A glutamate on a strand of the thiamine biosynthesis protein ThiS, from an unclassified Arthrobacter, placed a negative charge between an aspartate and a patch of small and aliphatic side chains. This was the site addressed by an antibody Fv. All structures and binding outcomes here were predicted from models of the complex, and none was measured.

Target: MSFTLNGQPRNTVSVSTLKHLITELTGRELTDAGQPIDKKQLGIAVAVNAELVPRTRWVEVTIQNGDDIEILTAVQGG

Starting Fv: VH: EVQLVQSGAEVKKPGASVKVSCKASGYTFTSSAIHWVRQAPGQGLEWMGRINPSDGRTNYAQKFQGRVTMTRDTSISTAYMELSRLRSDDTAVYYCARHSLRYWGQGTLVTVSS VL: QSVLTQPPSVSEAPRQRVTISCSGSSSNSEYYIVHWYQQLPGKAPKLLIYYIKPADAGVSDRFSGSKSGTSASLAISGLQSEDEADYYCAAGVSGNGTFVFGGGTKLTVL

Here is the predicted structure of the unmutated complex.
Amino acid sequence: MSFTLNGQPRNTVSVSTLKHLITELTGRELTDAGQPIDKKQLGIAVAVNAELVPRTRWVEVTIQNGDDIEILTAVQGG
Amino acid sequence: EVQLVQSGAEVKKPGASVKVSCKASGYTFTSSAIHWVRQAPGQGLEWMGRINPSDGRTNYAQKFQGRVTMTRDTSISTAYMELSRLRSDDTAVYYCARHSLRYWGQGTLVTVSS
Amino acid sequence: QSVLTQPPSVSEAPRQRVTISCSGSSSNSEYYIVHWYQQLPGKAPKLLIYYIKPADAGVSDRFSGSKSGTSASLAISGLQSEDEADYYCAAGVSGNGTFVFGGGTKLTVL
Repeated sequence: MSFTLNGQPRNTVSVSTLKHLITELTGRELTDAGQPIDKKQLGIAVAVNAELVPRTRWVEVTIQNGDDIEILTAVQGG
Repeated sequence: EVQLVQSGAEVKKPGASVKVSCKASGYTFTSSAIHWVRQAPGQGLEWMGRINPSDGRTNYAQKFQGRVTMTRDTSISTAYMELSRLRSDDTAVYYCARHSLRYWGQGTLVTVSS
Repeated sequence: QSVLTQPPSVSEAPRQRVTISCSGSSSNSEYYIVHWYQQLPGKAPKLLIYYIKPADAGVSDRFSGSKSGTSASLAISGLQSEDEADYYCAAGVSGNGTFVFGGGTKLTVL
């Protein structure tokens, strides 16, 4: 599988969904609604192919070859 | 350094076809979709379609469905856009772009005149 | 079909602030985010704002993006003559990596 994460190519991924990817990247366990189990604010949004994917959809969104995945850090006070 | 270098300007007659190339360097070619966008003189940007370089899957704008063909050759990291049955209103600069339109080629002027 | 509507032109004096609007026809999509491109004369477009954030560290903080409902705005503060360009909004649509552009806005700095 080949896709881009924040401009970096990824060639081998054992995960199949955005939820799994975000869990691997952050080390944070998430509910199927994309909420952190530890209740600390996650502070990110995720876009796939330039469209925002709400946290509630992360468990069902499958990563495809050629996807452009962008992790966006929330801007405080903005 | 990421670069998208396009083929040179072309002059075509109505009814002909044109094939524009876009050679990529500085990144893993198969990890990022290549898009094609055109701009007629004095007009806005118009999205034409995209190709997934890993498997060759395409999505075309409805306006170009049936006239456009996007292909790639992964061995030379090059994408191609072919537009058939050219009309004078296909005169435009044709751009390739990647990574959700973050990086753009220099553009290729295609002039269609009788 | 998705349509992004921009004013055809805006103008403002140097050192002032201008906003450029971008309105979509899709009123209920929370997935809808708008990106902004600058096109200097004779040049390829350049991504300025991805959603509401600068595309990279080289983008001046005089440029900012915002969203309210299906409307988005690009704001440019401290206007300079080199800001004279065409500005396009764009959005990813249909969830499959397709795009639509607004009609573009010509900015004149008077």

Numbering runs sequentially along each chain. H: and L: mark the antibody's heavy and light chains, and unprefixed residues belong to the target. In the starting model, CDR-H3 met that glutamate, E70, and the aspartate, D68. CDR-H1 lay by T4 and P9, CDR-H2 reached N65, and the light chain covered A50 through P54 and L72.

Following H:S31K/L:Y31H, the complex was predicted to be much less stable. H:S31 had hydrogen-bonded to T4 through its backbone and rested against P9, while L:Y31 had paired backbones with L52 and lain against P54 and R57. The variant could not be placed reliably, so crowding by the long lysine remained only a possibility.

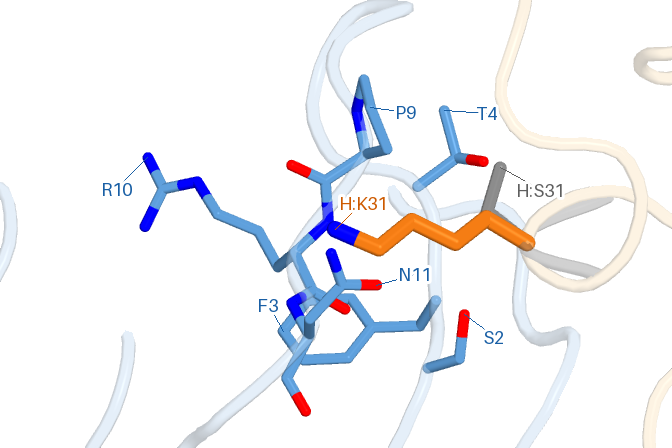
H:S31K laid onto the earlier pose near T4 and P9, with the old side chain gray, the new one orange and target residues blue. In every panel, a dashed line is a polar contact in that particular model; the description keeps to bonds found in a majority of the models.

Variant L:Y31D/L:G95L behaved in the model as a compromised binder and had no dependable pose. Aspartate removed the ring that had covered P54, and leucine added bulk where a glycine backbone had hydrogen-bonded to E51. Either could have been costly.

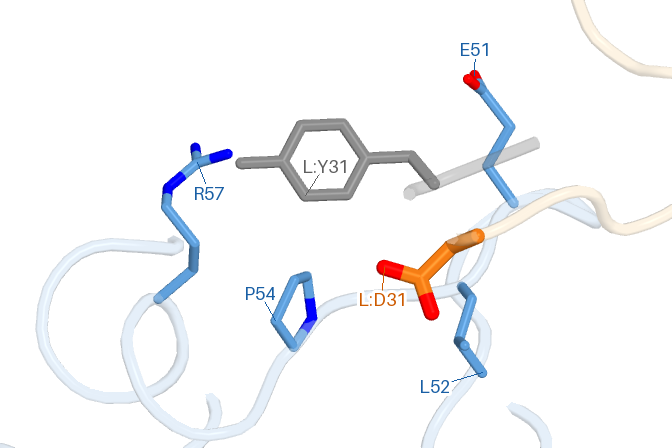
L:Y31D laid onto the earlier pose beside L52, P54 and R57.

L:Y31G/L:V93D sharply reduced predicted binding relative to the best design so far, still the starting Fv. No trustworthy arrangement emerged. Glycine offered no side chain to P54, and replacing a valine that only grazed E51 with aspartate may have brought like charges together.

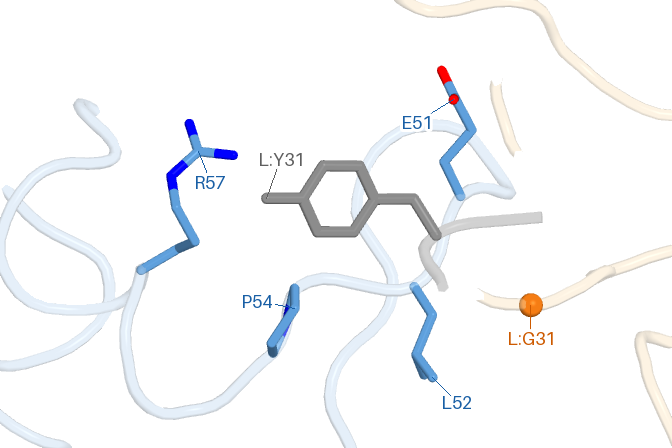
L:Y31G laid onto the earlier pose near L52, P54 and R57.

With L:E30D/L:G92A, the modelled complex was about as stable as before. Alanine packed against A50 and E51, which L:G92 had only skirted. The shorter L:D30 lost the contact with P54, however, and L:Y31 lost both its backbone bond to L52 and its contact with R57. Gains and losses may have cancelled, and neither mutation was kept.

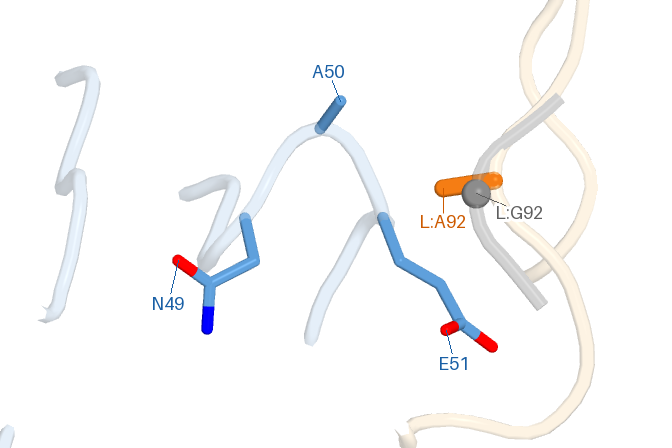
L:G92A beside N49, A50 and E51.

Variant H:S100R/L:G92R was predicted to be a severely compromised binder. H:S100 had hydrogen-bonded to D68, and L:G92 had sat close to N49, A50 and E51. Arginines might seem suited to these acidic surroundings, but the model found no settled pose, perhaps because they were too large for the space.

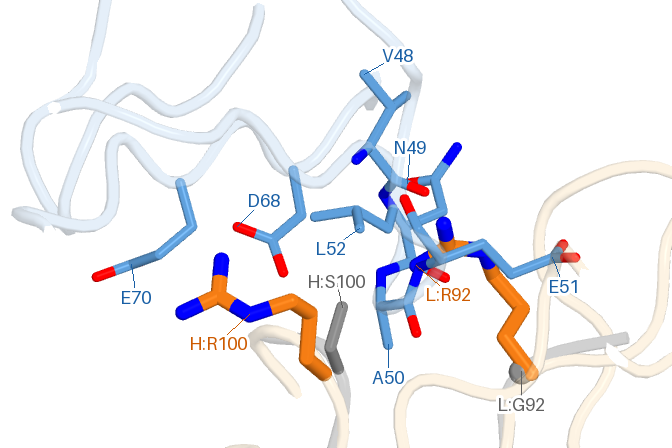
H:S100R/L:G92R laid onto the earlier pose near A50, E51, D68 and E70.

H:S100T/L:Y51L greatly weakened computed binding and left the pose uncertain. Threonine retained a hydroxyl that could in principle serve D68, but added a branching methyl. L:Y51, in CDR-L2, had merely brushed L72, so its contacts offered little explanation for so large a loss.

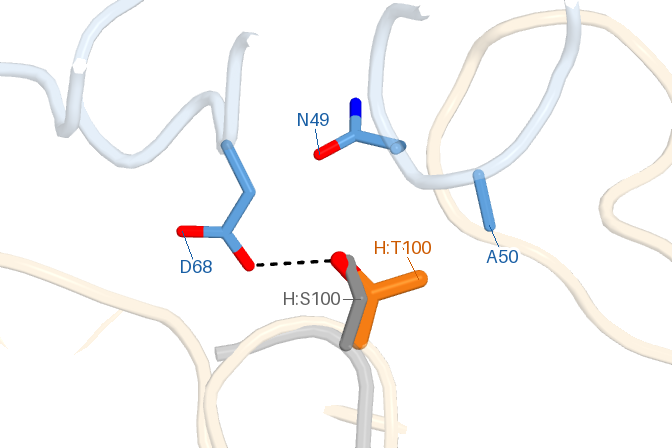
H:S100T near N49, A50 and D68.

After H:S100T/L:S94A, the complex was expected to be far less stable, again without a credible pose. L:S94 had made only marginal contact with E51. The recurrence of H:S100T suggested that the site by D68 tolerated little more than serine, although threonine was never tried alone.

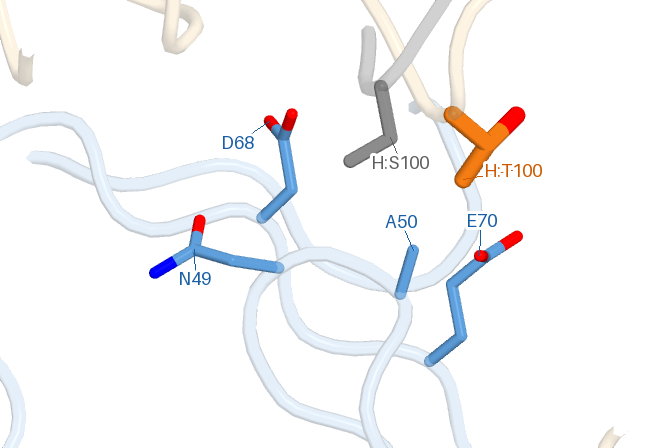
H:S100T with A50, D68 and E70.

Variant H:S32T/H:R102H was modelled as a much poorer binder whose position could not be established. H:S32 had scarcely reached T4, whereas H:R102 had formed a salt bridge with E70. Histidine is shorter and mostly neutral, making loss of that bridge the likelier cause.

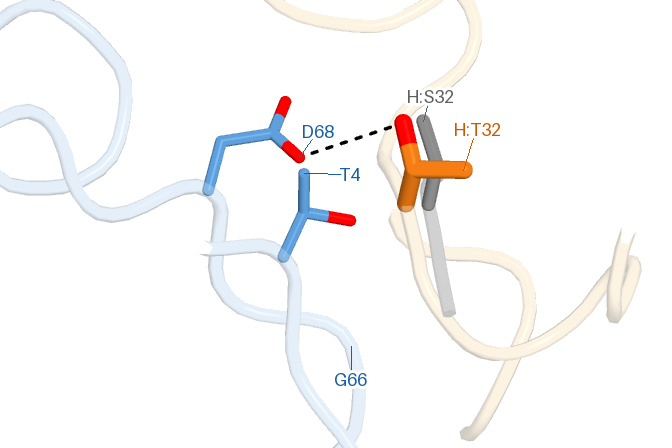
H:S32T near T4, G66 and D68.

H:S31N/L:Y50F reduced predicted binding and gave no reliable pose. Asparagine enlarged the residue facing T4 and P9. The framework residue L:Y50 had lain against A47, A50, E70 and L72, and phenylalanine kept its ring but removed the polar tip, which may have mattered near E70.

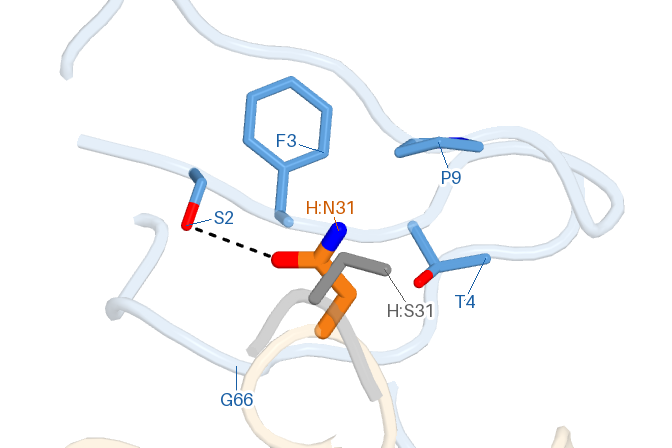
H:S31N beside F3, T4 and P9.

Following H:H99R/L:Y31D, the computed complex was far less stable. H:H99 had packed against G7 and D68, and L:Y31 against P54 and R57. Without a well-defined pose, the mutations could not be judged separately, though every variant that replaced L:Y31 had now fared worse.

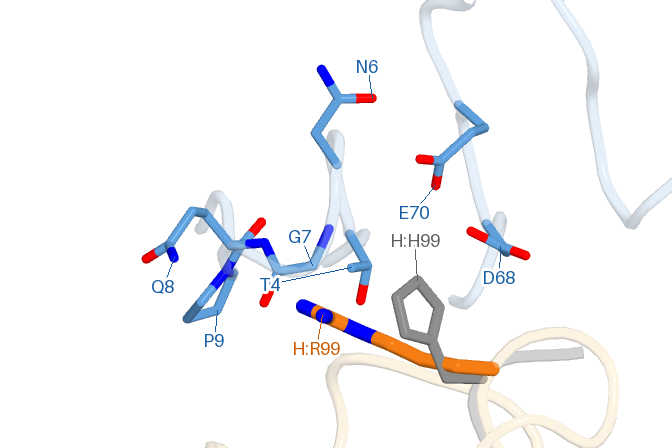
H:H99R laid onto the earlier pose near G7, D68 and E70.

Variant H:N52M/L:Y50F was a badly compromised binder in the prediction and could not be positioned with confidence. H:N52 had hydrogen-bonded to the backbone of N65, a role for which methionine is poorly equipped. The missing L:Y50 hydroxyl may have added to the loss.

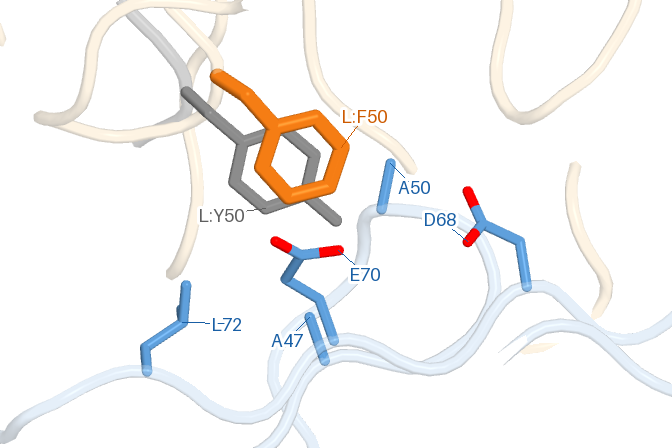
L:Y50F among A47, A50, E70 and L72.

H:S31A/L:G92A improved predicted binding and became the best design so far. H:A31 kept the backbone hydrogen bond to T4 and packed against F3 instead of P9. L:A92 again contacted A50 and E51, and L:Y31 again lost its backbone bond to L52. Both methyl groups apparently added close packing with little bulk. Since L:G92A had previously come with L:E30D, the credit could not be divided.

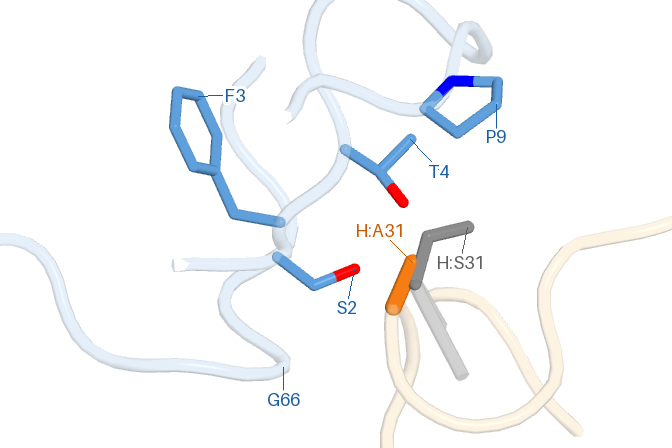
H:S31A beside F3, T4 and P9.

With H:T30N/H:H99R added to that design, the complex was predicted to be more stable, and both mutations were carried forward. H:H99 had by then been hydrogen-bonded to T4 and packed against it. H:R99 instead lay against G7 and D68 and formed salt bridges with D68 and E70. Position H:30 remained peripheral near S2, while H:N52 gained packing against N65. Charge pairing was the most plausible benefit, which suggested that the earlier loss with H:H99R reflected its partner, L:Y31D, or the different background.

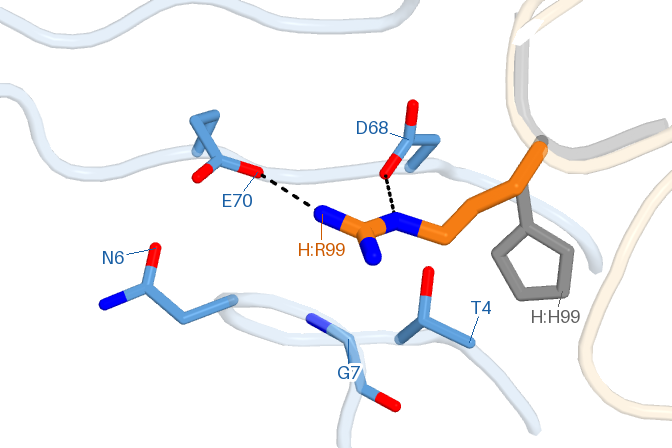
H:H99R near T4, G7, D68 and E70.

Variant H:D55E/L:Y50R behaved as an improved binder in the model and became the best design so far. The longer H:E55 hydrogen-bonded to N65, which aspartate had hardly reached. L:R50 gave up the tyrosine's packing on A50, E70 and L72, made only glancing contacts and formed no salt bridge. Its neighbour L:Y51 now packed against A47 and A50 and hydrogen-bonded to E70, while L:I33 lost contact with A50. One tyrosine seemed to have taken over from another, an exchange that L:Y50F, with its ring retained, might not have allowed.

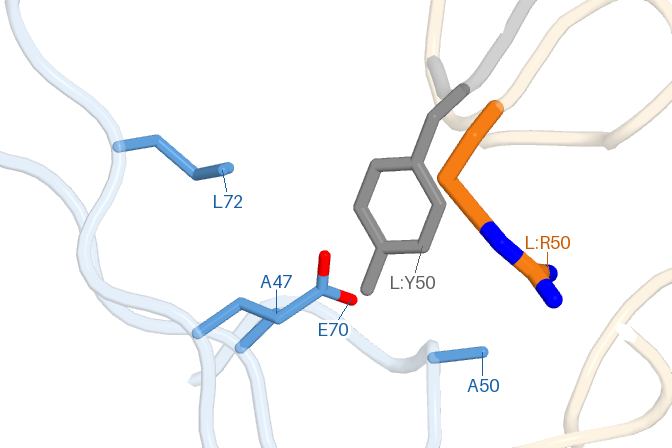
L:Y50R near A47, A50, E70 and L72.

H:R99Y/L:V93K cut predicted binding steeply relative to that design, leaving no convincing pose. H:R99 had packed against T4 and D68 and paired with both D68 and E70, and neutral tyrosine could not replace those salt bridges. Lysine at L:93, previously at the fringe of E51, evidently offered no rescue.

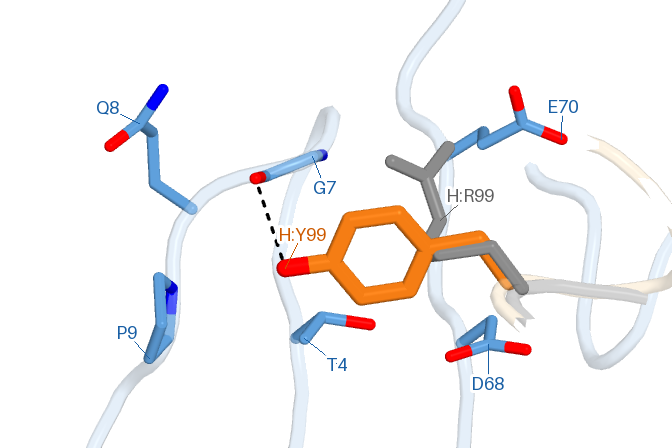
H:R99Y near T4, D68 and E70.

Following H:A31Y/L:V93N, the modelled complex was much less stable and its arrangement unresolved. H:A31 had fitted against F3 and P9, while L:V93 had only skimmed E51. Tyrosine may have overfilled the alanine's site, consistent with the losses seen with lysine and asparagine there, though the accompanying mutation could also have contributed.

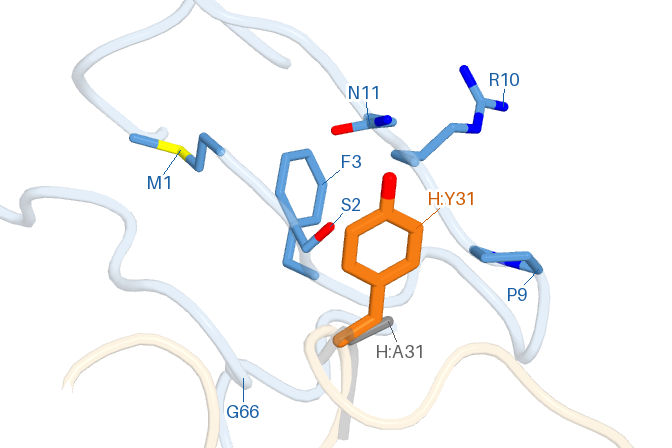
H:A31Y laid onto the earlier pose near F3 and P9.

The best design overall carried H:T30N/H:S31A/H:D55E/H:H99R/L:Y50R/L:G92A. It was predicted to bind far better than the starting Fv, with moderate confidence in its modelled interface.

Final Fv: VH: EVQLVQSGAEVKKPGASVKVSCKASGYTFNASAIHWVRQAPGQGLEWMGRINPSEGRTNYAQKFQGRVTMTRDTSISTAYMELSRLRSDDTAVYYCARRSLRYWGQGTLVTVSS VL: QSVLTQPPSVSEAPRQRVTISCSGSSSNSEYYIVHWYQQLPGKAPKLLIRYIKPADAGVSDRFSGSKSGTSASLAISGLQSEDEADYYCAAAVSGNGTFVFGGGTKLTVL

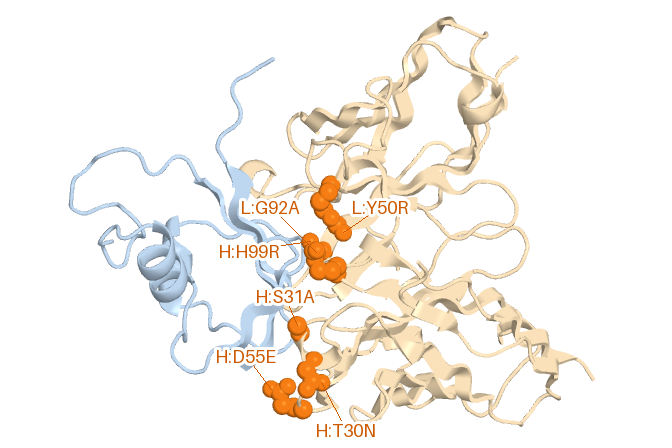
The whole final complex, with the target pale blue, the binder pale orange and side chains that differ from the start shown as orange spheres.

The predictions favored a binder that met D68 and E70 with positive charge and hydroxyl groups: arginines at H:99 and H:102, serine at H:100 and tyrosine at L:51. They favored alanine at H:31 against F3 and P9, and at L:92 against A50 and E51. At N65, the preferred design offered polar side chains of suitable reach, H:N52 and H:E55. L:Y31 covered P54, L:I33 packed against L52, L:H35 and L:F99 surrounded A50, and the backbone of L:G95 bonded to E51.

Because mutations always came in pairs, the warnings remained inferences. The predictions disfavored anything larger than serine at H:31 or H:100, bulky residues at L:92 or L:95, replacement of L:Y31 or H:N52, and removal of either CDR-H3 arginine. Positive charge appeared useful where it had room to reach the acidic pair, while the close-fitting positions appeared to need small side chains.